Replacements in a minibinder directed at a Sneathia toxin domain

The target is a polymorphic toxin type 50 domain-containing protein from Sneathia, and the sequence used may represent a single domain of it.

Target sequence: MKYNDSKKYVDLKTKAKTTVHSGKQGKHILGHNNYQGGSYVFDTVDIQDLVNKYAENEELKFKPDGNWNKVEIIEIDEYIGMYINKNKIEIYETKRFSIHYSKIGIHIVPRKEN

Starting minibinder, 66 residues: QLVRIRDGGEIYRLRMSERSLFEFLAALERYLARRGDSSSPDDRELRELARVLRRVRVRIARERAQ

Folding the sequences together gives this model.
Amino acid sequence: MKYNDSKKYVDLKTKAKTTVHSGKQGKHILGHNNYQGGSYVFDTVDIQDLVNKYAENEELKFKPDGNWNKVEIIEIDEYIGMYINKNKIEIYETKRFSIHYSKIGIHIVPRKEN
Amino acid sequence: QLVRIRDGGEIYRLRMSERSLFEFLAALERYLARRGDSSSPDDRELRELARVLRRVRVRIARERAQ
């Protein structure tokens, strides 16, 4: 009997640390030492609360190597931060953010609106 | 509110509240102060953005005084 091999994607719930990583998130917080002028989340936003509410999307899976195979993009019904494009000539408040997973924690990045 | 600003041939498209603009500009200026006279391309770009936003701040102040 021949055994079929297949790549398996690991459920996000079982492999990712869901605590916000302060160093990675700090690149997207005004006034943080790691901030370098890009998109940022407003100081009124409870980032861990957002992650707790939205990070467990069942449609997202990690690859066997611990990375996932698609970007998780979330839109909510309130502005969460400022989107700044790479050449810094387009700047606007956004309701959209991406969730970035790693073995050492989560961070979010404001995203351009559709 | 959308603000279009022409400066040196560039058009800046800003849709942000006055509060967000002032908060961002303050944080940007603190970052740049820590960088000193760095000549990195990213820092030069941020100095130009700060210059543009200062002009917007002046424009807002003039409109409020009328």

The site comprises the target's strand residues Met82, Ile84 and Glu90 to Glu93, with loop residues including Leu30, Tyr35, Gln36, Tyr40, Phe42, Lys88 and Ile89. The binder's second strand pairs with the target's backbone from Ile89 to Glu93, and its two helices lie against the neighbouring surface.

All structures and outcomes reported here come from computational prediction of the interface, and none is measured. Each candidate carries one binder replacement and is compared with the parent sequence, the best design up to that point.

(1) Phe24→Gln alters a first-helix residue that packs against the target's Tyr35, Tyr40 and Ile84. Introduced into the parent sequence, it produces a large predicted loss in binding. The candidate cannot be placed on the target with confidence. A polar amide is probably a poor substitute for an aromatic ring on this largely hydrophobic patch.

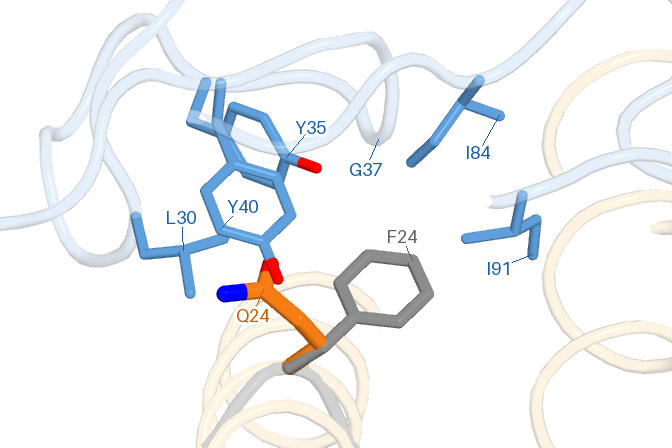
Phe24→Gln, overlaid on the parent's pose near the target's Tyr35, Tyr40 and Ile84, with the old side chain gray, the new one orange and target residues blue. In every panel, a dashed line is a polar contact in that particular model; the text follows the consensus of the predictions, so the two can differ.

(2) Glu10→Tyr changes a second-strand residue that only grazes the target's Ile89. Predicted binding deteriorates. No reliable pose emerges, and the marginal original contact does not explain why.

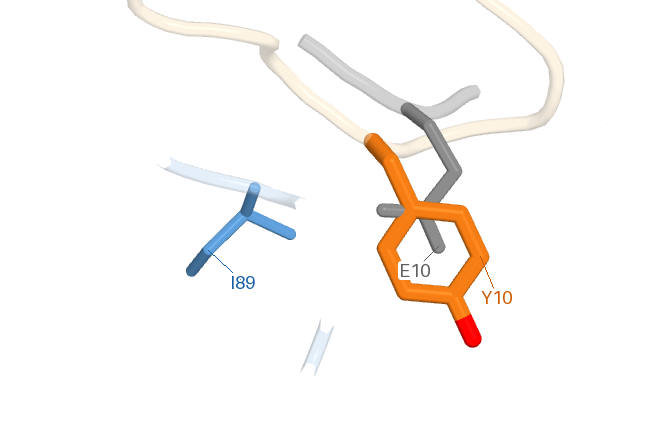
Glu10→Tyr beside the target's Ile89.

(3) Ile11→Thr affects the next strand position, also in faint contact with the target's Ile89. This variant is predicted to leave the binder far better able to bind, and it becomes the parent sequence. Thr11 remains peripheral, but the binder's Glu10, Met16 and Tyr31 gain packing on the target's Ile89, Glu93 and Tyr35, respectively. The effect appears indirect: threonine keeps the β-branching that suits a strand while being smaller and more polar, which may help the binder settle.

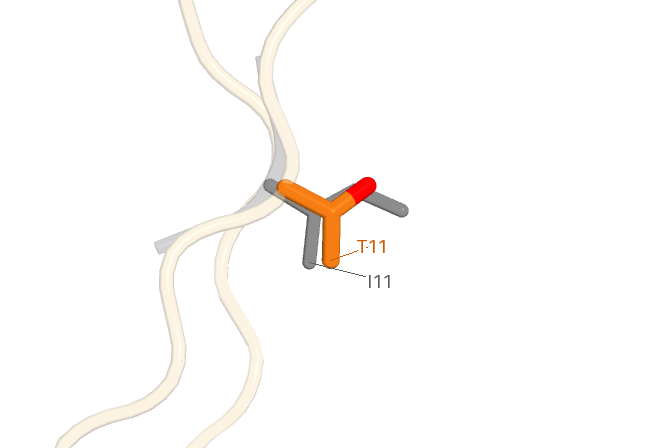
Ile11→Thr, with no target residue near enough to draw.

(4) Arg15→Leu replaces a strand residue that forms backbone hydrogen bonds with the target's Ile91 and Glu93, packs on Tyr92 and makes a salt bridge with Glu113. The computed result is a loss in binding. Leucine retains the Ile91 and Tyr92 contacts but neither the salt bridge nor the bond to Glu93. The binder's Met16 packing and Ser17 backbone bond to Glu93 also disappear. This end of the strand seems to loosen, and new first-helix contacts do not compensate.

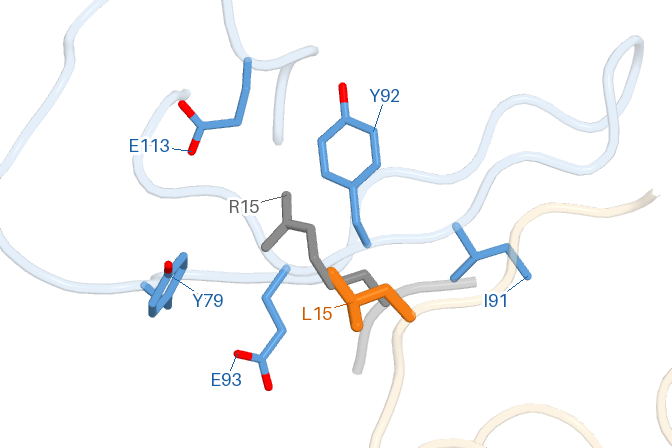
Arg15→Leu with the target's Ile91, Tyr92, Glu93 and Glu113.

(5) Ser20→Met changes a first-helix residue that hydrogen-bonds to the target's Glu93. In the parent sequence, it produces a large predicted loss in binding. Methionine packs on the target's Phe42, Met82 and Glu93 but cannot supply the hydrogen bond, and the binder's Met16 and Ser17 again lose contacts with Glu93. The added packing apparently does not repay the disruption around this carboxylate.

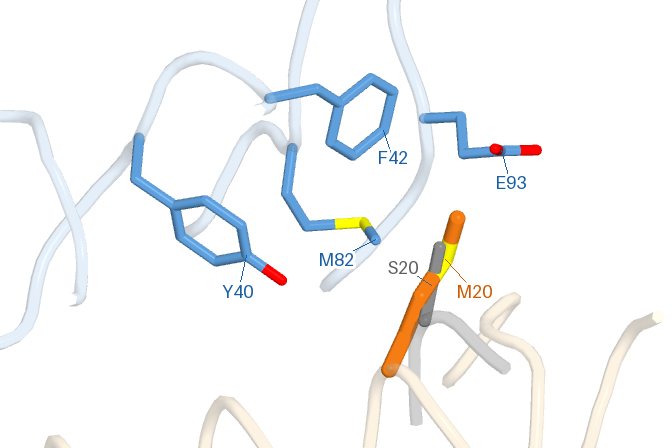
Ser20→Met with the target's Phe42, Met82 and Glu93.

(6) Leu49→Glu alters a second-helix residue that rests on the target's Ile91. Modelled binding deteriorates sharply. The placement of the binder becomes uncertain, plausibly because burying a charge against isoleucine is costly.

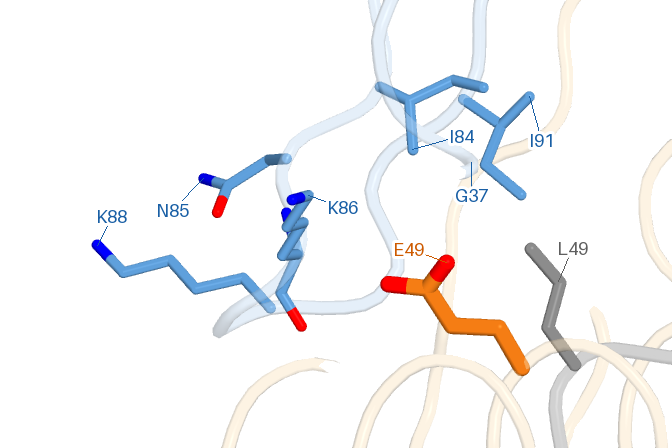
Leu49→Glu near the target's Ile84, Lys88 and Ile91.

(7) Met16→His changes the loop residue after the second strand, which packs on the target's Met82, Ile91 and Glu93. The variant is expected to be much less able to bind. It yields no dependable complex. A rigid, polar ring may be unable to fill the space that flexible methionine occupies.

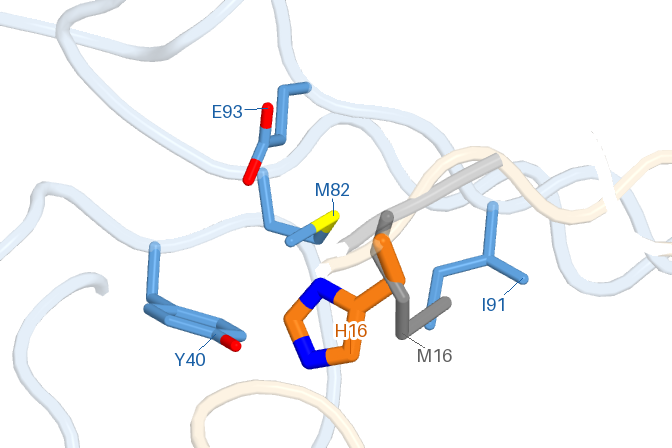
Met16→His with the target's Met82, Ile91 and Glu93.

(8) Ser20→Thr returns to the serine that hydrogen-bonds to the target's Glu93. The predicted outcome is a gain in binding, and this candidate becomes the parent sequence. Threonine keeps the bond and adds packing on the target's Phe42, Met82 and Glu93, although the binder's Tyr31 loses contact with Tyr35. Methionine reaches the same residues without the bond, which suggests that extra packing helps here when the side chain stays compact and retains its hydroxyl.

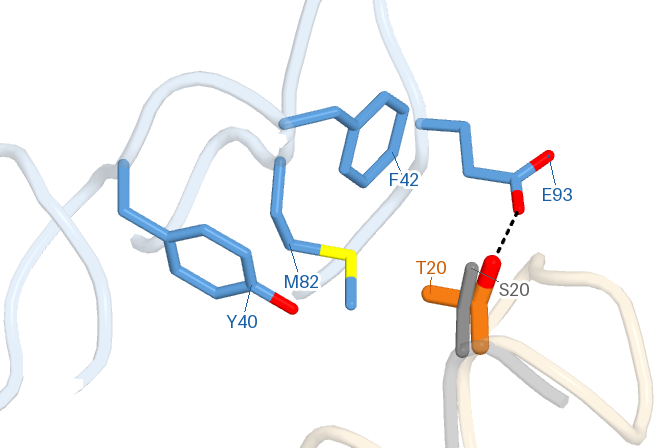
Ser20→Thr with the target's Phe42, Met82 and Glu93.

(9) Asp42→Thr replaces a second-helix residue that forms a salt bridge with the target's Lys88. It produces essentially no net change in predicted binding, and the parent sequence is kept. Threonine only brushes the target's Gln36 and Lys88. The bridge seems dispensable, perhaps because the binder's Glu45 also pairs with that lysine.

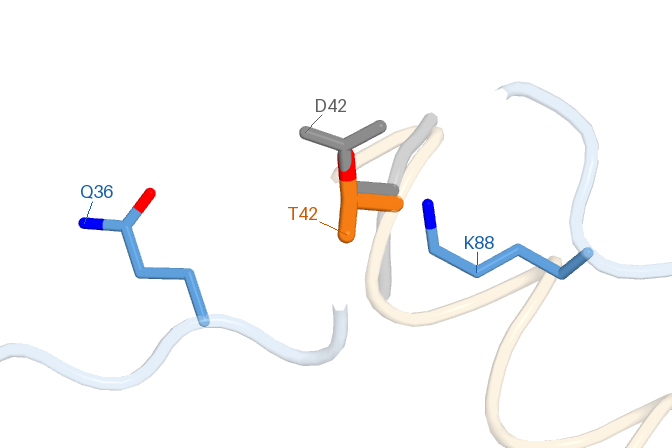
Asp42→Thr with the target's Gln36 and Lys88.

(10) Phe24→Leu changes a ring that, in the current parent, packs on the target's Leu30, Tyr40, Met82 and Ile84. Computed binding deteriorates greatly. Of these partners, leucine reaches only Ile84. Some packing appears elsewhere, but the binder's Arg13 and Ser17 lose backbone hydrogen bonds to the target's Ile89 and Glu93. Hydrophobicity alone appears insufficient without the ring's size and shape.

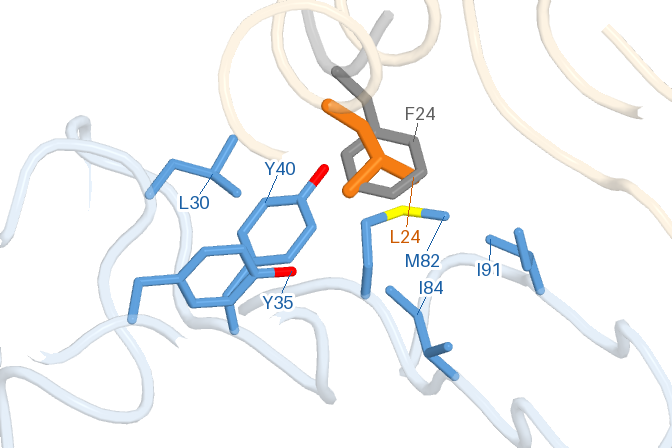
Phe24→Leu among the target's Leu30, Tyr40, Met82 and Ile84.

(11) Phe24→Trp places a larger ring at the same position, where phenylalanine contacts the target's Leu30, Tyr40, Met82 and Ile84. The variant is predicted to be far less able to bind. Tryptophan gives up Met82, reaches Ile91 and hydrogen-bonds to Tyr35 of the target. Meanwhile, the binder's Ser17 loses a hydrogen bond to Glu93, and its Asp42 loses the bridge to Lys88. The extra bulk probably shifts the binder at the expense of more distant contacts.

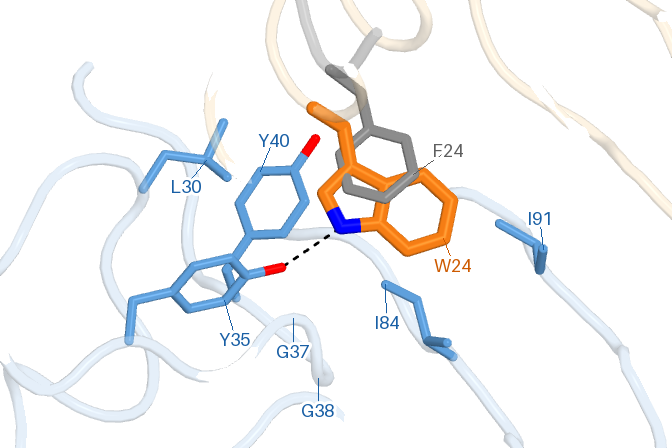
Phe24→Trp among the target's Leu30, Tyr35, Tyr40, Ile84 and Ile91.

(12) Thr11→Phe revisits the strand position that lightly touches the target's Ile89. The modelled result is a large loss in binding. No trustworthy pose is obtained, so contacts offer no explanation. Threonine outperforms both isoleucine and phenylalanine, consistent with a preference for a small, polar side chain.

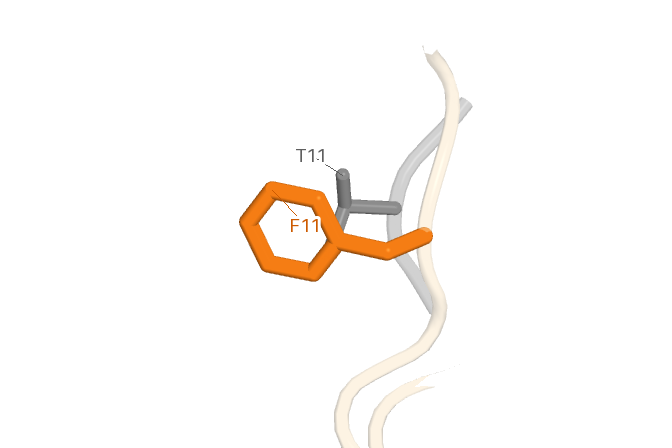
Thr11→Phe, with no target residue within drawing range.

(13) Tyr31→His alters a first-helix residue that packs on the target's Gln36. It produces a predicted gain in binding and is carried forward in the parent sequence. Histidine packs on the target's Leu30 and Tyr35 instead, and the binder's Arg34 gains a hydrogen bond to the backbone of the target's Gly31. The smaller ring may let the helix fit this loop more closely. That seems to outweigh the loss of the binder's Ser17 side-chain bond to Glu93 and its Thr20 packing on Met82.

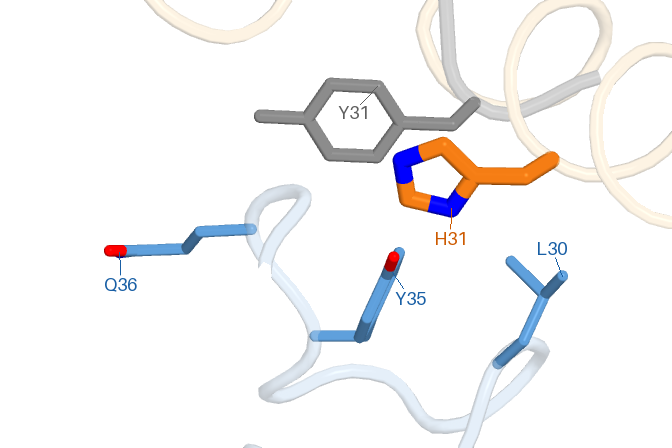
Tyr31→His with the target's Leu30, Tyr35 and Gln36.

(14) Phe24→Gln is now applied to the updated parent, in which the ring still packs on the target's Leu30, Tyr40, Met82 and Ile84. Predicted binding deteriorates. This time a pose is obtained, with glutamine hydrogen-bonded to the target's Tyr40 and packed on Tyr40, Phe42 and Met82. It no longer reaches Leu30 or Ile84, and the binder's Arg34 loses its bond to Gly31. The new polar contact seems unable to replace the ring's hydrophobic coverage.

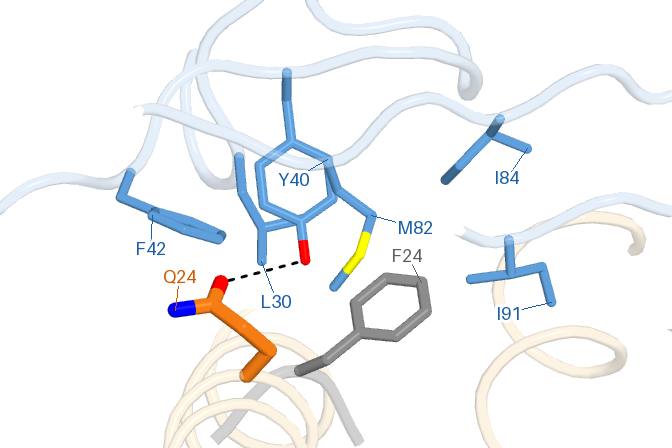
Phe24→Gln among the target's Leu30, Tyr40, Phe42, Met82 and Ile84.

(15) Ile5→Ala shortens a first-strand residue that has no persistent contact with the target. The variant is expected to be less able to bind. Alanine likewise makes no lasting contact, so the interface does not account for the result. Isoleucine may support the binder's own fold.

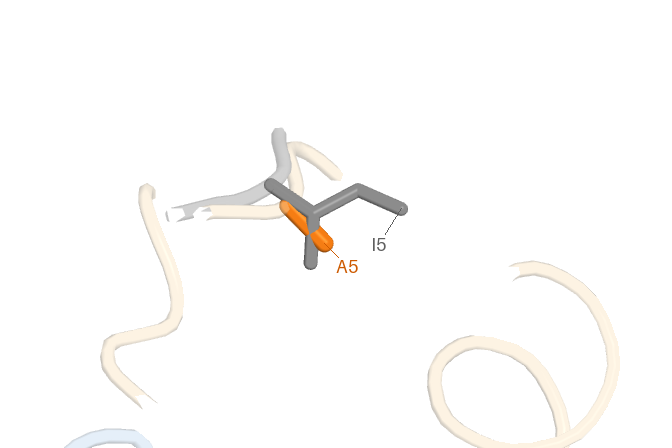
Ile5→Ala, with no target residue close enough to show.

(16) Asp42→Ser replaces a residue that now packs on the target's Gln36 and forms a salt bridge with Lys88. The computed outcome is little or no change in binding, so aspartate stays. Serine keeps the Gln36 contact without the bridge, and the binder's His31 gains packing on the target's Gly31. As with threonine, the charge appears to matter little.

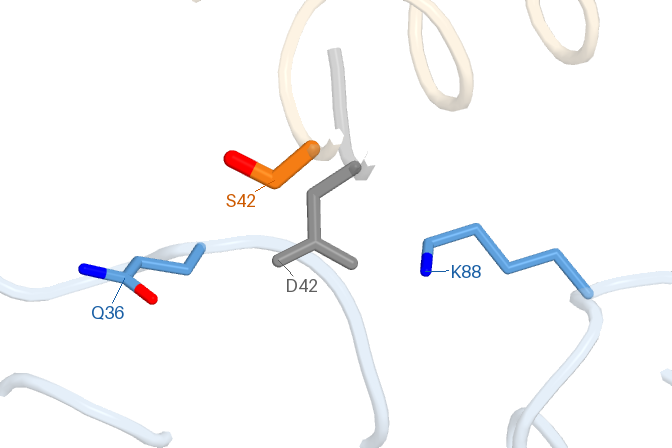
Asp42→Ser with the target's Gln36 and Lys88.

The best design is candidate 13, which combines Ile11→Thr, Ser20→Thr and Tyr31→His. Its interface is modelled with confidence, and it is predicted to bind far better than the starting design.

Final sequence: QLVRIRDGGETYRLRMSERTLFEFLAALERHLARRGDSSSPDDRELRELARVLRRVRVRIARERAQ

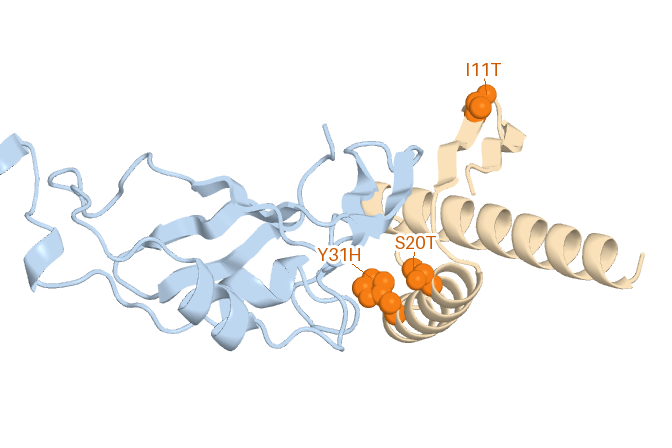
The final complex, with the target pale blue, the binder pale orange and the side chains that differ from the start as orange spheres.

For this target, the predictions favor a strand that pairs through binder residues 13 and 15 with the target's Ile89, Ile91 and Glu93, with arginine preferred to leucine at 15. The hydrophobic centre is best served by the binder's Phe24 against the target's Leu30, Tyr40, Met82 and Ile84, flexible Met16 against Met82 and Ile91, and nonpolar Leu49 against Ile91. Binder position 20 favors a compact hydroxyl side chain, preferably threonine, that can hydrogen-bond to the target's Glu93. Position 31 favors histidine over tyrosine beside the target's Leu30 and Tyr35, while position 42 tolerates small polar residues with or without a negative charge.

The predictions disfavor a smaller, larger or polar substitute for the binder's Phe24, histidine at 16, a negative charge at 49 and a long nonpolar side chain at 20. Binder positions with little target contact also matter: they favor threonine at 11, no aromatic ring at 10 or 11, and isoleucine rather than alanine at 5.